# Refining a helical minibinder against PilZ

The starting design is a 69-residue minibinder that lays two helices across the strands and neighboring loops of pilus assembly protein PilZ from Cellvibrionaceae. All structures and binding outcomes here are computed predictions, not assay measurements.

Target sequence: MNNQPPSSEQRQEYRLNSHETVFIELASASHDGQQPEEILVSQSVDISANGLQVLVNQPLEMNRILPVAVSLEDLETPINLITEVKWIIADETNEQWMVGLALLESDDTRLGEWKHLIAQRLLDTPE

Starting binder: QRRKRFRDALFNFLFKADKEIKKALKELKEAGKVSEEMIKIIEKEALKILQDKAKEFSDARYFLNLISQ

Computed backbone of the complex, before any changes:
């Protein structure tokens, strides 16, 4: 009996233009010591309760699962998150890539705390 | 687990370095020694510095793992 769909019942999440330092694990150290851990240091372009857009200087692969840590100035520890690459857009020079990362549910992350902090910042934003 | 602990240690190291860089940059800005344009340049160079440190840390741990095999 729902003749009227809720218009935009789940609207696109609001994003904050926030340039946070983001540490991305591209490769973990292997069991046999054959490969070192590889961390990419990047900066966010925006952030939201469910995702990050980051600017990186090397291409990433679609659908990869990447642990990240976000450095927020107001905190004494980084926010560890698990992400999935959802889209990649090269810039005009093919020297930088804008990458959309979606946040995944995981037992070993601070996702709930992240969502709370984003909500708080949205309430504090004038506009 | 052991791999999570290595990753967390590296993330924590880089986080602390990032905060020290941002603290130093804030002090320069408050002292009026840098323009907003120069701040952006320094922030970009700081990311390169952090990237170099991440590689140095990872290489050191990798080397120690090779020795312990």

On binder helix 1, F11 sits in a hydrophobic patch made of target F23, I39, V68 and A69. To either side, binder R7 forms a salt bridge with target E25, and binder D18 hydrogen-bonds to target T21 and S71. Helix 2 runs along target residues 33 to 43. Each round alters the baseline, meaning the best design so far.

## Round 1: L10→F and F15→L

With L10→F and F15→L, the modelled interaction gets weaker. Binder F15 lies against target S71, E76, T77 and P78, whereas the smaller leucine reaches only P78. The new ring at position 10 keeps target I39 but loses E37, and the binder shifts. Reduced loop coverage is a plausible cost, though either substitution could be responsible.

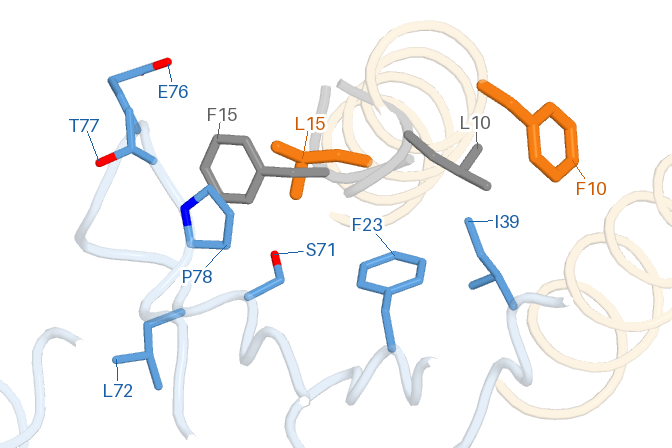
F15→L and L10→F, with old side chains gray, new ones orange, and target residues including I39, S71 and P78 blue. Each close-up shows one of several predicted models, with close polar atoms joined by dashes; the text follows the consensus of the predictions, so the two can differ.

## Round 2: K4→A and F11→Y

Pairing K4→A with F11→Y gives a poorer predicted binder. Alanine gives up the lysine's contact with target D108. Tyrosine gains a hydrogen bond to target E25 but retains only I39 of the hydrophobic patch, which suggests that satisfying its hydroxyl draws the ring away from a good fit.

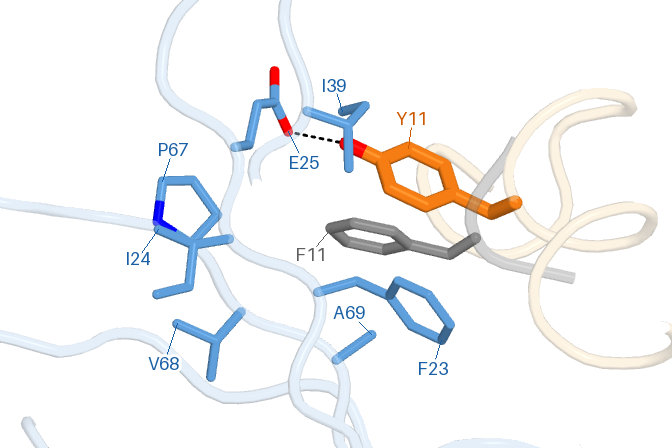
F11→Y among target F23, E25, I39, V68 and A69.

## Round 3: R3→M and L14→Q

The design carrying R3→M and L14→Q scores far below the baseline. Position 3 trades a hydrogen bond to target S28 for contact with A29, S30 and H31. Glutamine still meets target F23, but the binder shifts and its F11 loses target I39. A polar amide may suit that aromatic neighbor less well than leucine does, although its effect isn't isolated.

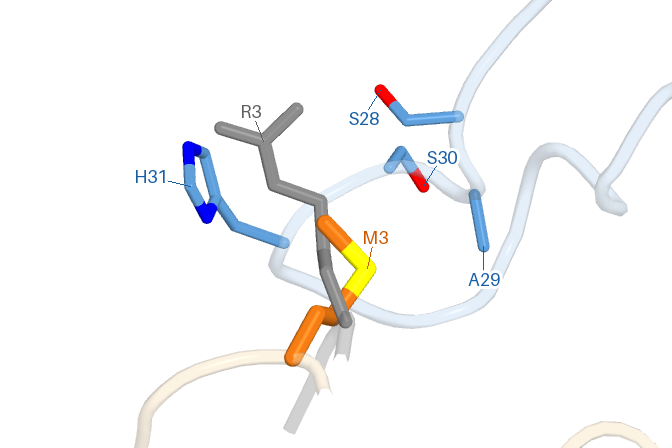
R3→M beside target S28, A29, S30 and H31.

## Round 4: R3→H and Q51→M

Together, R3→H and Q51→M come out far behind in the prediction. Histidine touches target S30 in place of the bond to S28. Methionine stays against target L40 and V41, but cannot reproduce glutamine's hydrogen bonds to the backbone of I39 and V41. An amide is a natural partner for exposed strand backbone, so losing it probably contributes.

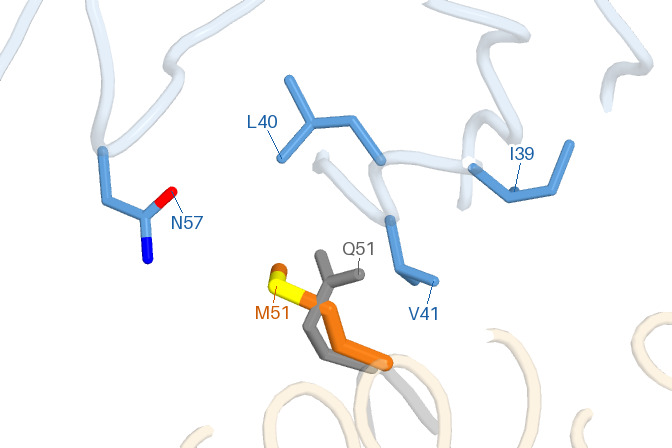
Q51→M against target I39, L40 and V41.

## Round 5: F11→W

On its own, F11→W weakens the modelled interaction. Tryptophan adds contact with target E25 and a hydrogen bond to E37, but loses V68. Meanwhile binder R7 no longer nestles against target E25 and P67, and binder K4 leaves target D108. The larger ring seems to gain its contacts at its neighbors' expense.

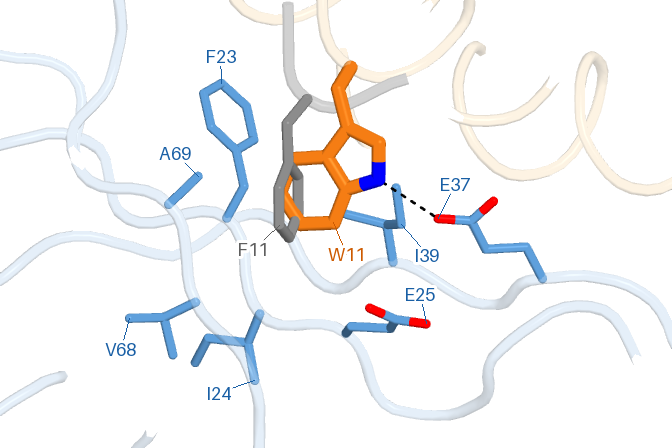
F11→W with target F23, E25, E37, I39 and V68.

## Round 6: R3→V and L14→Y

R3→V plus L14→Y makes a much poorer predicted binder. Valine loses the bond to target S28 and only grazes H31, while tyrosine keeps leucine's contact with target F23. Binder Y62 also loses its backbone bond to target Q34. All three large drops so far include a replacement of binder R3, so that arginine may matter, but each has a second suspect.

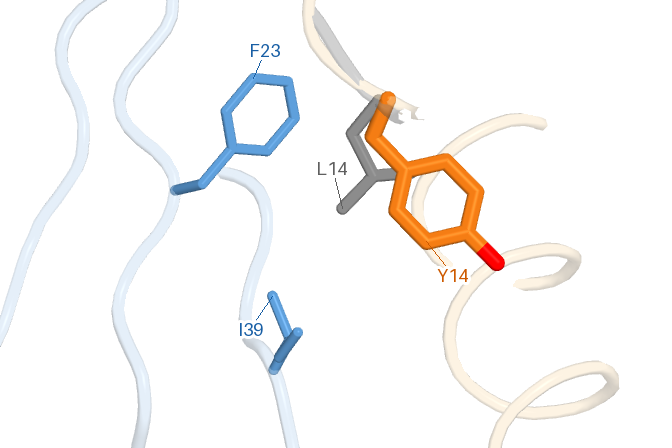
L14→Y next to target F23 and I39.

## Round 7: F15→H and K26→R

With F15→H and K26→R, the modelled interaction gets stronger, and both enter the baseline. Histidine keeps phenylalanine's contacts with target S71, T77 and P78, loses E76, and adds hydrogen bonds to S71 and the L75 backbone. Binder K26 has no consistent partner, whereas arginine forms a salt bridge with target E73. A polar ring and a long cation both seem suited to this acidic loop, and the gain can't be divided between them.

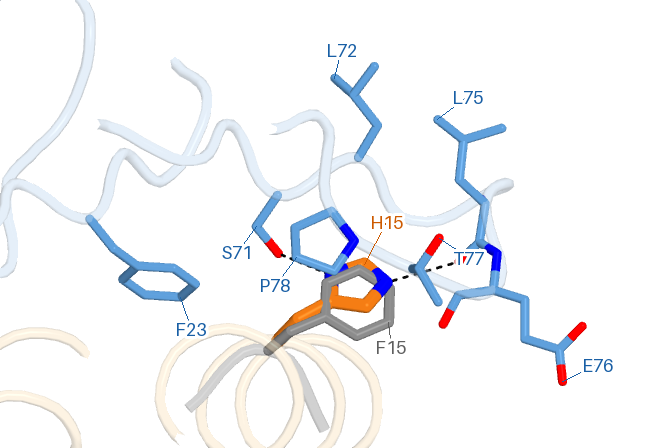
F15→H beside target S71, L75, T77 and P78.

## Round 8: Y62→N

The single substitution Y62→N comes out ahead in the prediction and is kept. Tyrosine rests along target Q34, Q35 and P36. Asparagine instead contacts target G33 and P36 and hydrogen-bonds to the G33 backbone, while binder N65 gains a bond to the backbone of target S30. A short polar side chain probably lets this loop settle more snugly against helix 2.

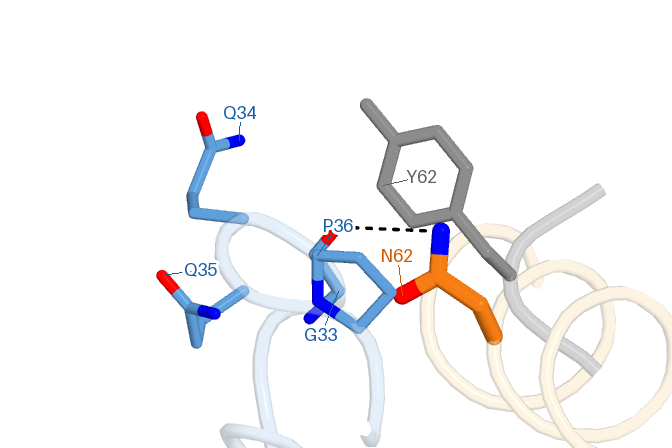
Y62→N at target G33, Q34, Q35 and P36.

## Round 9: K4→R

K4→R scores about level with the baseline and is not adopted. By now the lysine has no lasting target contact, and arginine merely brushes target D108, consistent with a peripheral position.

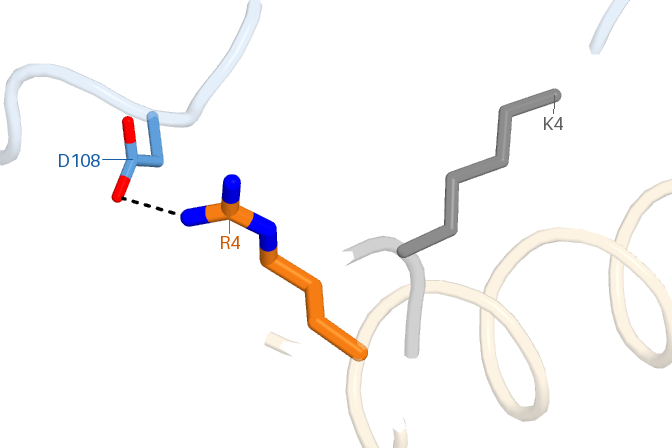
K4→R near target D108, with the old binder superimposed on the new pose.

## Round 10: N12→V and N65→M

Combining N12→V and N65→M yields a better predicted binder, which becomes the baseline. At position 12, faint contacts with target E76, T77 and P78 shrink to P78 alone. Methionine keeps asparagine's contact with target H31 but drops the S30 backbone bond, and binder A54 loses target I39. The contacts don't explain this gain. Methionine favors helices more than asparagine does, which might contribute.

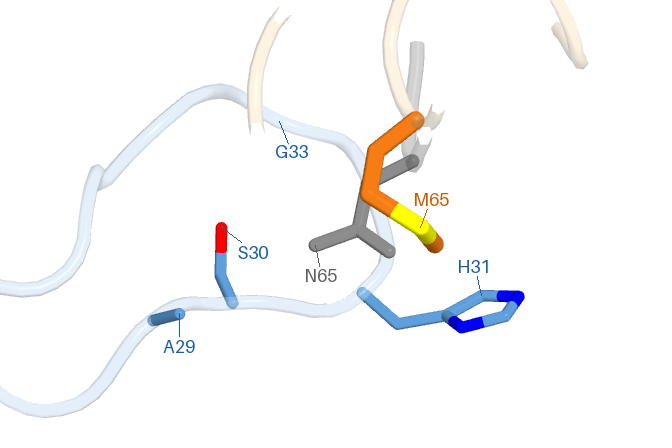
N65→M near target A29, S30, H31 and G33.

## Round 11: K4→R

On the updated baseline, K4→R leaves the prediction essentially unchanged. Neither side chain holds on to the target, and lysine stays.

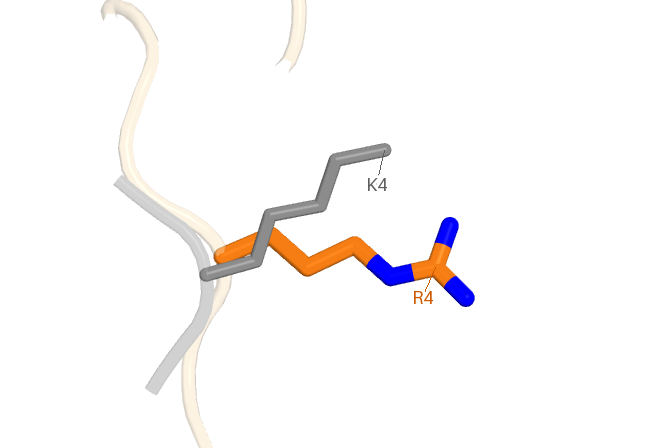
K4→R, with no target residue near enough to draw.

## Round 12: F11→W and R61→F

F11→W with R61→F comes out about even in the prediction, so neither is kept. Tryptophan retains the hydrophobic patch and adds target P67. Phenylalanine rests on target A29, where arginine only skims A29 and S30, and binder R3 engages that loop too. Losses may offset these gains: binder R7 leaves target P67, binder L10 leaves target I39, and binder D8 loses a hydrogen bond to target N80.

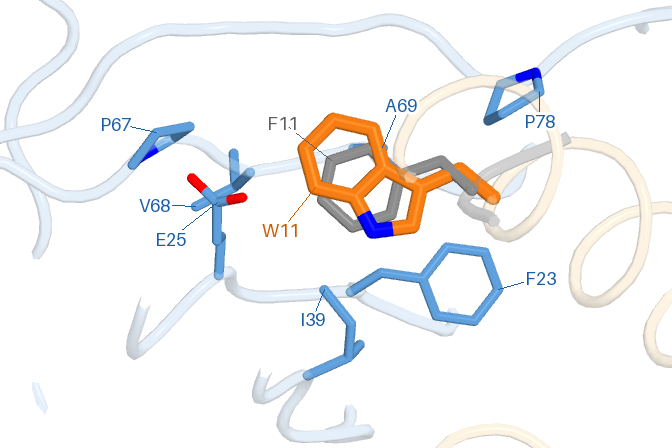
F11→W among target F23, I39, P67, V68 and A69.

## Round 13: F11→W and A46→S

The variant with F11→W and A46→S scores below the baseline. Neither residue at position 46 engages the target consistently. Tryptophan exchanges target V68 for E25, as in round 5, and binder D8 again loses target N80. The bulky ring is a likely cause, though serine could also destabilize helix 2.

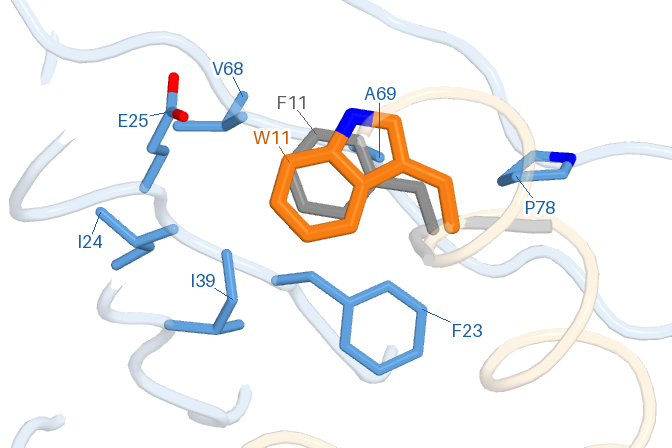
F11→W beside target F23, E25, I39, V68 and A69.

## Round 14: F11→W and D18→T

When F11→W comes with D18→T, the modelled interaction gets weaker. Tryptophan covers the patch plus target P67 and N80, which binder R7 and D8 respectively lose. Threonine still touches target T21 but lacks aspartate's hydrogen bonds to T21 and S71, and binder K22 loses its own bond to target T21. New hydrogen bonds elsewhere apparently don't compensate.

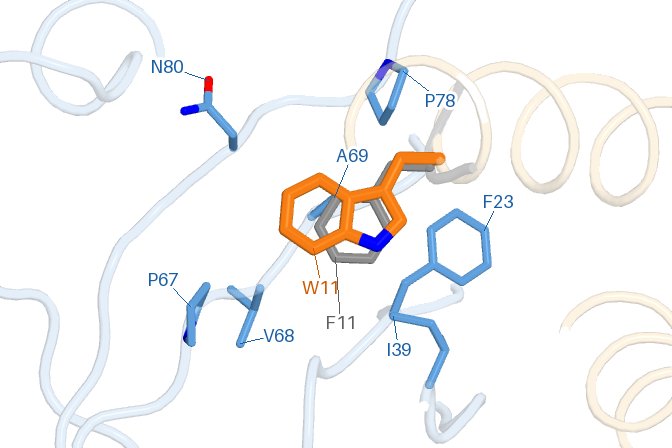
F11→W with target F23, I39, P67, V68 and N80.

## Round 15: A9→S and L47→I

A9→S and L47→I make little difference to predicted binding, and the baseline stands. Position 9 has no regular target partner before or after. Isoleucine keeps leucine's contact with target Q43 and adds V41, with no evident benefit.

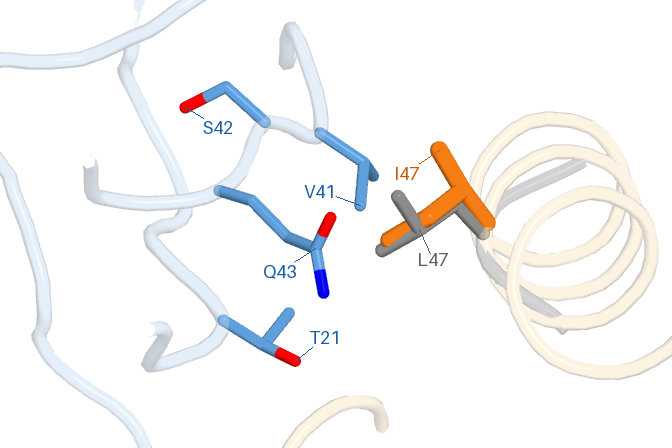
L47→I near target V41, S42 and Q43.

## Round 16: K4→R and L47→I

K4→R with L47→I scores on a par with the baseline and is not carried forward. Position 4 remains disengaged, and position 47 moves from target Q43 to V41. Either aliphatic side chain appears acceptable there.

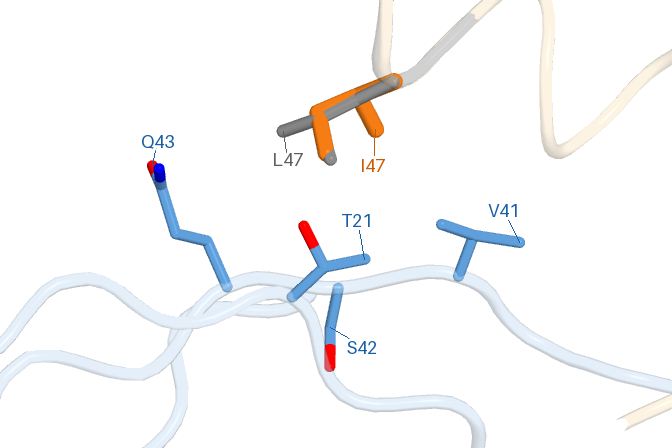
L47→I alongside target T21, V41, S42 and Q43.

## The best design and what PilZ wants

The best design is the one from round 10, carrying N12→V, F15→H, K26→R, Y62→N and N65→M. It is a far better predicted binder than the start, and its interface is modelled with confidence.

Final binder: QRRKRFRDALFVFLHKADKEIKKALRELKEAGKVSEEMIKIIEKEALKILQDKAKEFSDARNFLMLISQ

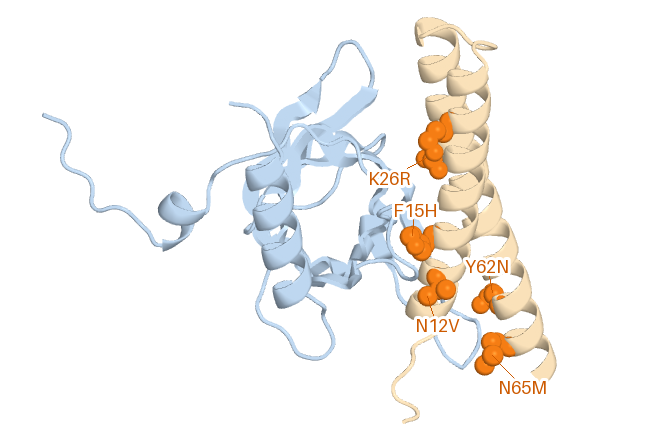
The final complex, with the target pale blue, the binder pale orange, and side chains that differ from the start as orange spheres.

The predictions favor a compact hydrophobic center, with binder L10, F11 and L14 covering target F23, I39, V68 and A69. Phenylalanine looks best at position 11, since no variant with tyrosine or tryptophan comes out ahead, even when the ring touches more of the target.

Around that center, they favor matched polar groups. Binder R7 and R26 pair with target E25 and E73, binder D8 bonds to target N80, and binder H15 and D18 supply hydrogen bonds around target T21, S71 and L75. On helix 2, Q51, S58 and N62 bond to target backbone, with asparagine over tyrosine at 62 the only gain traced to a single substitution. Binder L47, L50 and M65 add nonpolar contact, while conservative swaps at positions 4 and 47 change little.

The predictions argue against enlarging binder F11 and, less certainly because those substitutions come in pairs, against replacing R3 or L14, removing the ring at 15, or giving up the hydrogen bonds of D18 and Q51.